Side-chain choices for an antibody against acyl carrier protein

The starting design is an antibody Fv whose heavy chain (HC) and light chain (LC) sit against a mostly helical patch on an acyl carrier protein from Alphaproteobacteria. Every structure here is computed, and every binding outcome is judged from those models rather than measured.

Target: MDDEQFEKLVKVIRRTFAQPQLEISRHTTAADVPGWDSLSNLFLIMEIEASFGVSLSADELAQLPDMGALGDFIGSREPQ

Starting design: VH: QVQLVQSGAEVKKPGSSVKVSCKASGGSISKRAISWVRQAPGQGLEWMGGIIPIFGITNYAQKFQGRVTITADESTSTAYMELSSLRSEDTAVYYCARGLGLLPYGNNLYVWGQGTMVTVSS VL: QSVLTQPPSVSGAPGQRVTISCTGGNSNVIDDDFVHWYQQLPGAAPKLLIYGDDNRASGVPDRFSGSQSGTSASLAITGLQADDEADYYCQSGDIILLESFFGGGTQLTVL

A model of the two together, with the target as the first chain:
């Protein structure tokens, strides 16, 4: 996922967790994000679809070690 | 294909309330947020609020806080918007719309109801 | 108190390119949240064109495109057609206020 698309993913994460100042890098993990729980996990999956047009299951998300891996997953599934 | 079908036009007196329904057909309202948007004659679109039907979680525009109530009945696949203390400025077409995301605010609105005209006149 | 500002009108000739701007009064909208674009034909409900800044909704031709930079977003229409004559709205959320806002709308005339 290029830098422009990664900034879009950062926007999705900040929006989902209502934290507009949250610092996100490709190495950020779920543990690094305050308020990440089973409910916010569902919200993130739905917001990714709403923003990128990409479907993602809870099992798929759980297998991704960091935001860089999540970004690469999204990029591999995006139309065009 | 989900469609949103709204209740019919209403004529109301100032100070009364109106409750507009929005029924999903060809699917359910279940896991997607439903928003309510109004448009006064010759004016632009105005977001009123939204609901996550499965959780009953709502967000309201500050302008309507205290006058608007948005609810949903999953068993009938129907959302409702009730606006109280009506004024002539509330004369508008009221739309329900379904977004792809789960958050009630900032959501895209990819399916729209046909609109419900509400006229408030003395 | 529109948080999102659009020009009231734009015009173009058939076959040309037009752009419609949407500018946020603060960084909470557009810069910190996504922009969605809608077309409204006379007497009709709005129709989603662009979501998530730059994704086309299903069935929307590729001559419609969206972009975002800073507190501004833009809808571009190329190959302008008479059928594009409509009102166009931007929409974005504010994650501090937990609200959505629409721009004031832009009337597109095809000359």
């Amino acid at each position: 996922m290029d830098d422009e698309q990664f900034e879009k993913l950062v926007k999705v994460i900040r929006r989902t967790f209502a934290q507009p100042q949250l610092e996100i890098s490709r190495h950020t993990t779920a543990a690094d994000v305050p308020g990440w729980d089973s409910l916010s996990n569902l919200f993130l999956i739905m917001e990714i679809e709403a923003s990128f047009g990409v479907s993602l299951s809870a099992d798929e998300l759980a297998q991704l070690p960091d935001m860089g891996a999540l970004g690469d997953f999204i990029g591999s599934r995006e139309p065009q | 294909q989900v469609q949103l079908v709204q209740s019919g036009a209403e004529v109301k007196k100032p100070g009364s309330s109106v409750k507009v329904s929005c029924k999903a057909s060809g699917g359910s309202i279940s896991k997607r947020a439903i928003s309510w948007v109004r448009q006064a004659p010759g004016q632009g679109l105005e977001w009123m609020g939204g609901i996550i039907p499965i959780f009953g979680i709502t967000n309201y525009a500050q302008k309507f806080q205290g006058r608007v109530t948005i609810t949903a009945d999953e068993s009938t696949s129907t959302a409702y918007m009730e606006l109280s203390s009506l004024r002539s400025e509330d004369t508008a077409v009221y739309y329900c719309a379904r977004g792809l995301g789960l958050l009630p605010y900032g959501n895209n609105l990819y399916v729209w109801g046909q609109g419900t005209m509400v006229t408030v006149s003395s | 108190q529109s948080v999102l500002t659009q020009p009231p009108s734009v015009s173009g000739a058939p076959g040309q390119r037009v752009t419609i701007s949407c500018t946020g009064g603060n960084s909470n909208v557009i810069d910190d949240d996504f922009v969605h674009w809608y077309q409204q034909l006379p007497g009709a409900a709005p129709k989603l064109l662009i979501y998530g800044d730059d994704n086309r909704a299903s069935g929307v031709p590729d001559r419609f495109s969206g972009s975002q930079s800073g507190t501004s977003a833009s809808l571009a229409i190329t190959g302008l057609q008479a059928d594009d004559e409509a009102d166009y709205y931007c929409q974005s959320g504010d994650i501090i206020l937990l609200e959505s806002f629409f721009g004031g709308g832009t009337q597109l005339t095809v000359l």

Numbering is sequential along each chain, and residues without an HC or LC label belong to the target. HC CDR-H2 and CDR-H3 cover the hydrophobic L39, L42, F43 and M46, with CDR-H3 also reaching E47, A50 and R15. LC aspartates form salt bridges with K8, K11 and R15.

Will HC P53A + HC L103I + LC D31E let the binder engage the target more strongly?

Prediction: Yes, more strongly. HC I103 keeps the leucine's packing against R15, F43 and E47 but lacks its backbone hydrogen bond to E47. HC position 53 stays off the target, and LC position 31 still only grazes K11. The HC R32 salt bridge with E49 and HC I52 packing on F43 disappear, so the contacts do not explain the gain. All three substitutions enter the running best.

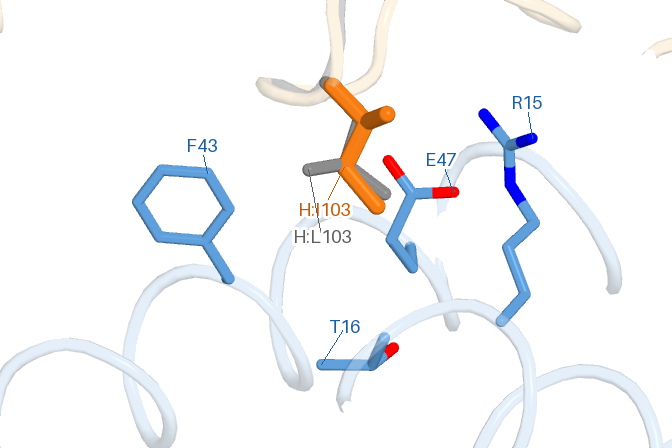
HC L103I beside R15, T16, F43 and E47, with the old side chain gray, the new one orange and target residues blue. Dashes in these pictures mark polar contacts in a single prediction; a bond that most other predictions lack is treated as absent in the text.

True or false: with HC N107D + HC N108T + LC E31P, the binder no longer binds the target as well as the running best.

Prediction: True, it binds less well. HC N108 hydrogen-bonds to the A50 backbone, which the shorter threonine only brushes, and HC D107 remains marginal near R15. LC P31 gains a backbone hydrogen bond to K11, but LC I30 and LC D33 lose theirs. Any of these changes could contribute, and none is kept.

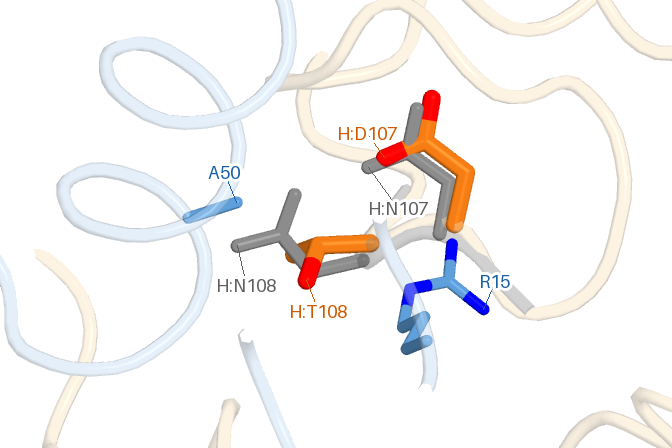
HC N107D + HC N108T near R15 and A50.

State how HC G106N + LC F34V + LC Y51R alters the interaction between the binder and the target.

Prediction: The interaction is greatly diminished, with no reliable placement of the binder. In the running best, LC F34 lies against K8, K11, V12 and S51, LC Y51 covers A50, S51 and G53, and HC G106 skims R15. Removing both rings may cost too much packing, though the glycine replacement could also matter.

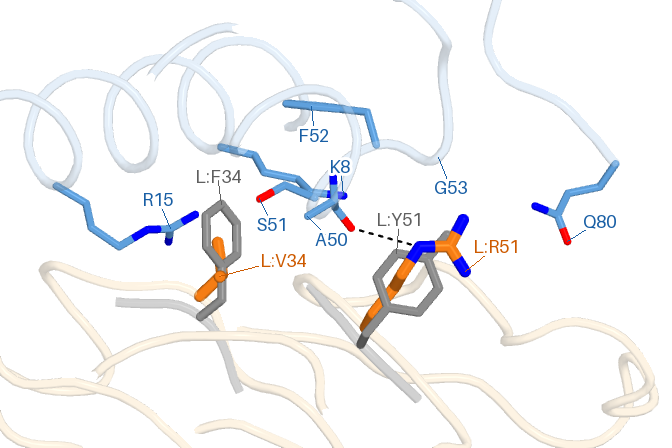
LC Y51R + LC F34V with K8, R15, A50, S51, F52, G53 and Q80.

Might the LC D32E variant be expected to bind the target more poorly?

Prediction: No; binding should be similar. The aspartate only grazes K11 and P20, and the longer glutamate adds a slight touch on R14. The same charge at a peripheral site seems to change little, and the running best stands.

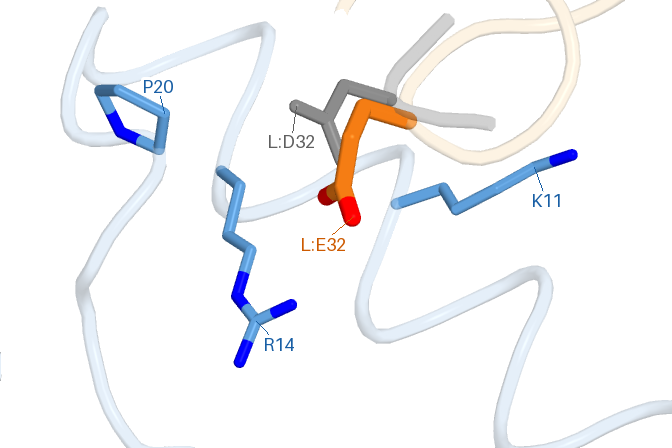
LC D32E near K11, R14 and P20.

Does HC N107D weaken or strengthen binding to the target?

Prediction: It weakens binding, and is not kept. Both side chains make only glancing contact with R15 and A50, so the contacts offer no clear cause. An acid near an arginine looks attractive, but no salt bridge forms here.

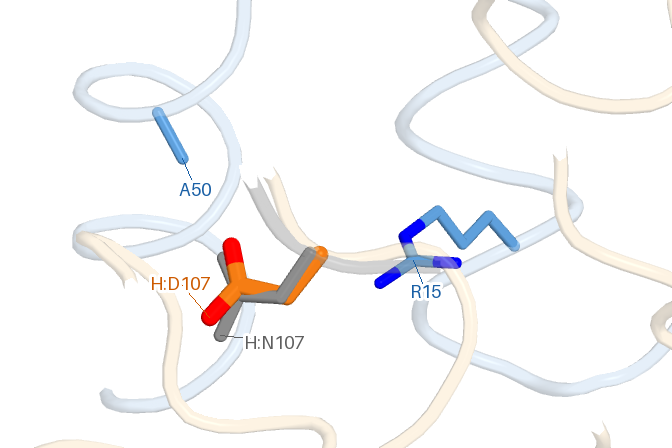
HC N107D beside R15 and A50.

Will HC G101F + HC L102K + LC G52P let the binder engage the target more strongly?

Prediction: No, far less strongly, and the model finds no trustworthy complex. Lysine brings charge where HC L102 packs against L42, F43 and M46. Phenylalanine adds bulk where HC G101 skirts M46, E47 and A50, and proline constrains the backbone through which LC G52 bonds to K8. Each is a plausible culprit.

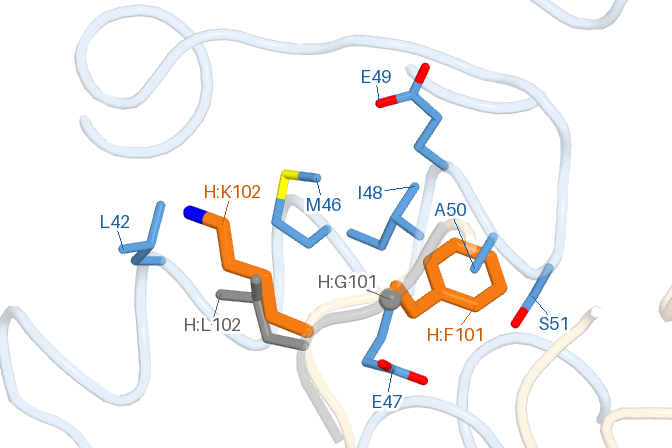
HC L102K + HC G101F, laid onto the earlier design's pose, with L42, M46, E47, I48, E49, A50 and S51.

True or false: with HC G106W + LC D33Y + LC N55H, the binder no longer binds the target as well as the running best.

Prediction: True, it binds far less well, with no dependable binding arrangement. The substitutions remove the LC D33 acid that pairs with R15 and the LC N55 amide that bonds to the S51 backbone. They also put a large ring at HC position 106, close to R15. Crowding is possible, but the individual effects cannot be separated.

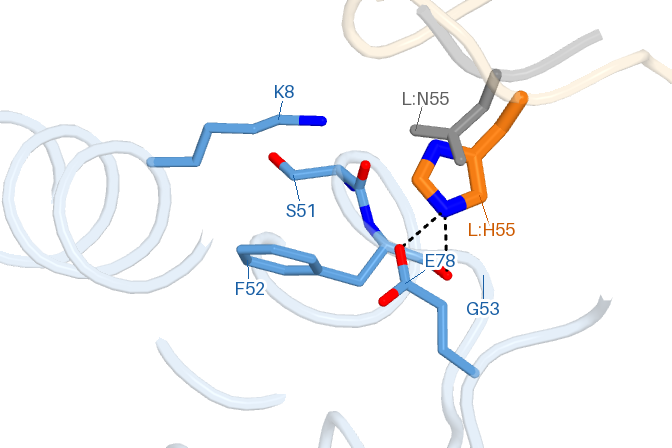
LC N55H with K8, S51, F52, G53 and E78.

State how the HC I103E substitution alters the interaction between the binder and the target.

Prediction: The interaction is sharply diminished. Isoleucine packs against R15, F43 and E47, whereas glutamate keeps only the R15 packing and brings its negative charge close to E47. Repulsion and lost hydrophobic contact probably both count, so isoleucine stays.

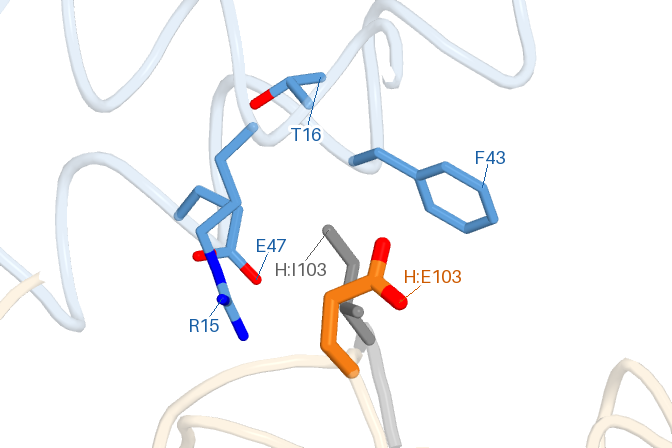
HC I103E among R15, T16, F43 and E47.

Might the LC F34L variant be expected to bind the target more poorly?

Prediction: No; it should bind better, and it becomes the running best. Leucine gives up V12 but still packs against K8, K11 and S51. HC I52 regains F43 and LC D54 hydrogen-bonds to Q5, although HC L102 leaves L42 and backbone bonds to K11 and R15 are lost. A somewhat smaller hydrophobic side chain may let the chains settle more favorably.

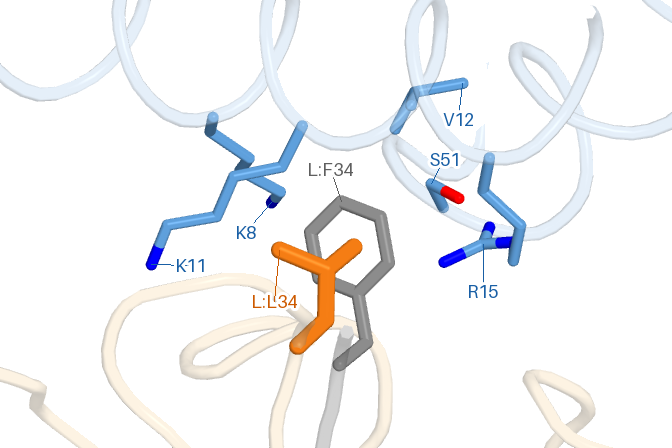
LC F34L with K8, K11, V12, R15 and S51.

Does LC D32E weaken or strengthen binding of this new running best?

Prediction: Neither; it holds steady, and the substitution is not kept. Where aspartate just reaches K11, glutamate now forms a salt bridge with R14. At the rim, competition from water may leave such a pair worth little.

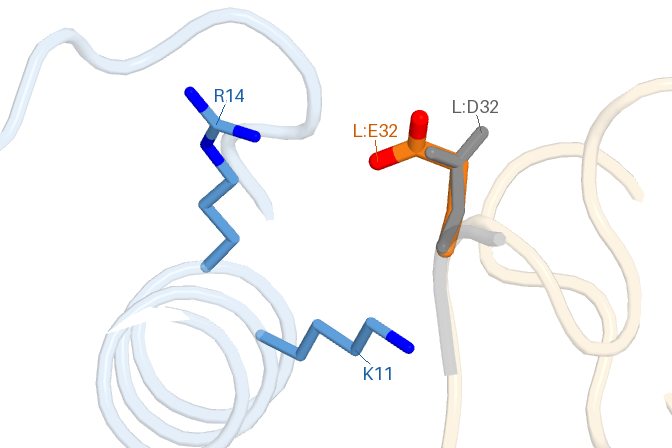
LC D32E near K11 and R14.

Will HC I52V + HC L100F + HC G101L let the binder engage the target more strongly?

Prediction: No, much less strongly. HC F100 extends the packing at A50 to M46 and E49, and HC L101 presses on M46, E47 and A50. However, HC V52 falls short of F43, HC L102 loses its backbone bond to E47, and HC I103 leaves R15 and F43. The added bulk may displace CDR-H3 from more valuable contacts.

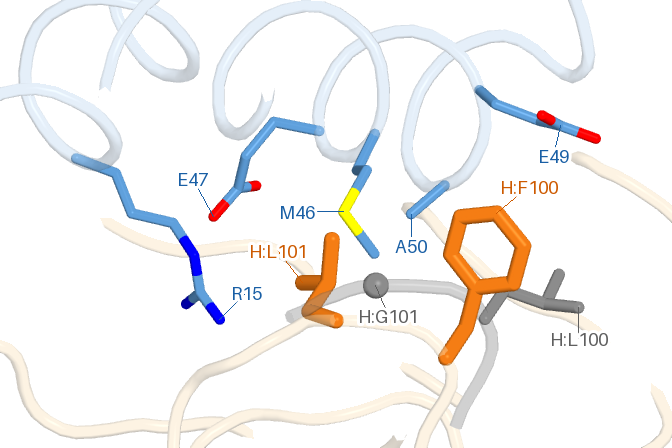
HC G101L + HC L100F with R15, M46, E47, E49 and A50.

True or false: with HC I52L + HC N107D + LC D33G, the binder no longer binds the target as well as the running best.

Prediction: False; it binds better, and all three substitutions join the running best. HC L52 stays on F43, now alongside HC I57. LC G33 trades the aspartate's packing and salt bridge with R15 for a backbone bond to K11, while LC D53 pairs with K11 and HC Y105 recovers its backbone bond to R15. HC D107 only brushes R15. Since it was unfavorable alone earlier, it may be a passenger or depend on its new surroundings.

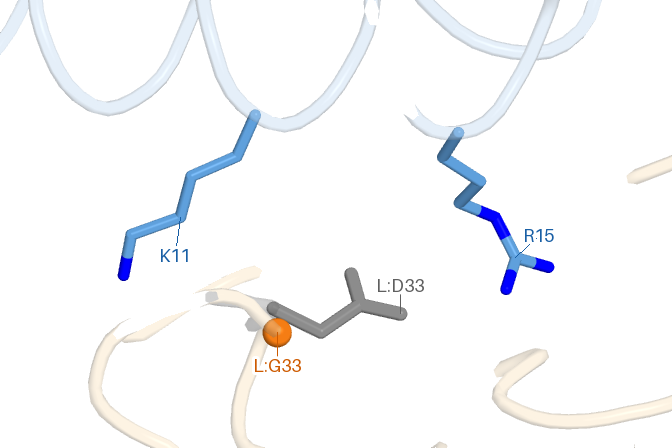
LC D33G beside K11 and R15.

State how the LC Y51E substitution alters the interaction between the binder and the target.

Prediction: The interaction is severely diminished, and no credible complex emerges. This framework tyrosine lies against A50 and G53, small residues that suit a flat ring and offer no partner for a charge. That mismatch could also contribute to the earlier result with arginine here.

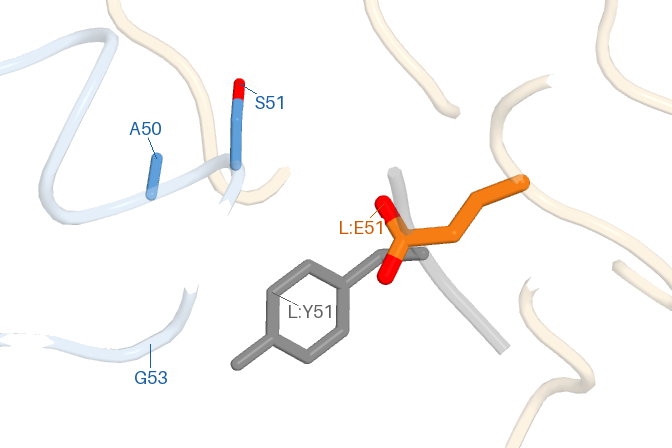
LC Y51E near A50, S51 and G53.

Might the HC Y105I variant be expected to bind the target more poorly?

Prediction: Yes, much poorer binding is expected. Isoleucine packs against R15 in place of the backbone hydrogen bond made with tyrosine. HC D107 gains a salt bridge with R15, but HC I57 and HC I103 both leave F43. The tyrosine may support a loop shape that keeps F43 covered, and it stays.

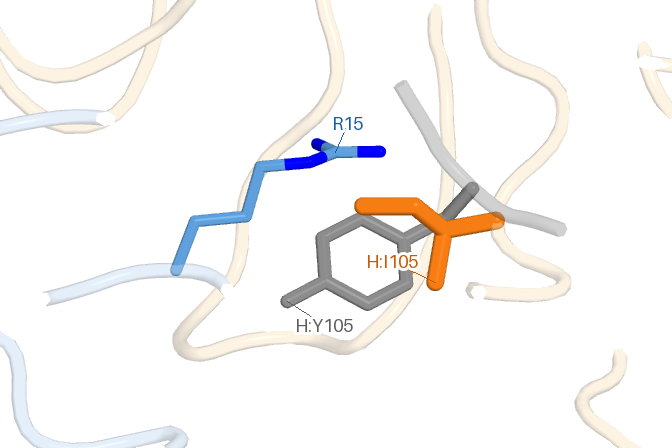
HC Y105I beside R15.

Does LC G33E weaken or strengthen binding to the target?

Prediction: Neither; it is about the same, so glycine stays. Glutamate only grazes K11, and the backbone bonds from LC positions 30 and 33 to that lysine vanish without restoring the R15 salt bridge. These bonds appear dispensable here.

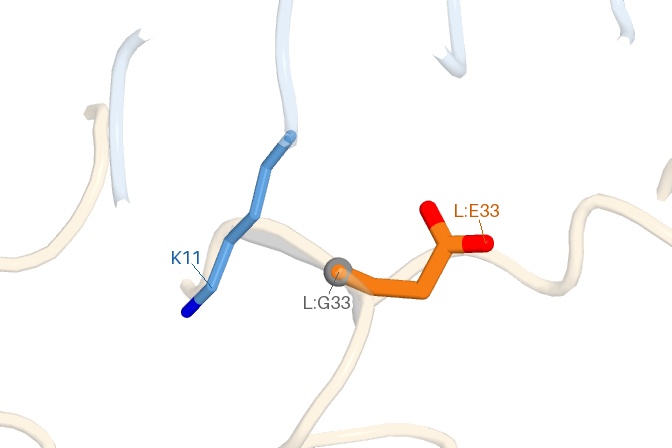
LC G33E beside K11.

The best design overall carries HC I52L + HC P53A + HC L103I + HC N107D + LC D31E + LC D33G + LC F34L. It has a confidently modelled interface and is predicted to bind far better than the starting design.

Final design: VH: QVQLVQSGAEVKKPGSSVKVSCKASGGSISKRAISWVRQAPGQGLEWMGGILAIFGITNYAQKFQGRVTITADESTSTAYMELSSLRSEDTAVYYCARGLGLIPYGDNLYVWGQGTMVTVSS VL: QSVLTQPPSVSGAPGQRVTISCTGGNSNVIEDGLVHWYQQLPGAAPKLLIYGDDNRASGVPDRFSGSQSGTSASLAITGLQADDEADYYCQSGDIILLESFFGGGTQLTVL

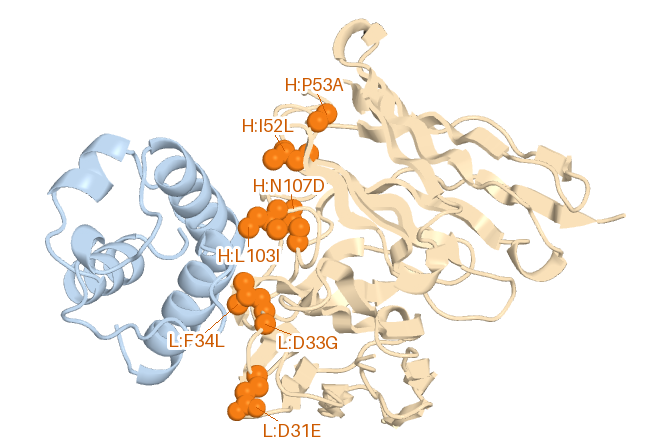
The whole final complex, with the target pale blue, the binder pale orange and side chains that differ from the start as orange spheres.

For this target, the predictions favor hydrophobic cover over F43 and its neighbors, supplied by HC L52, HC F55, HC I57, HC L102 and HC I103. The clearest single-substitution evidence supports a nonpolar side chain at HC 103, tyrosine at HC 105 and LC 51, and leucine over phenylalanine at LC 34. The best model also retains LC D53 and LC D54 opposite K11 and K8, and HC N108 bonded to the A50 backbone.

The predictions disfavor an acid beside E47 or charge against A50 and G53. Added bulk at HC 100, 101 and 106 is suspect, though it appears only in combined substitutions. LC 32 and 33 tolerate some variation, and a new salt bridge to R14 or R15 is no assurance of better predicted binding, especially if cover over F43 is lost.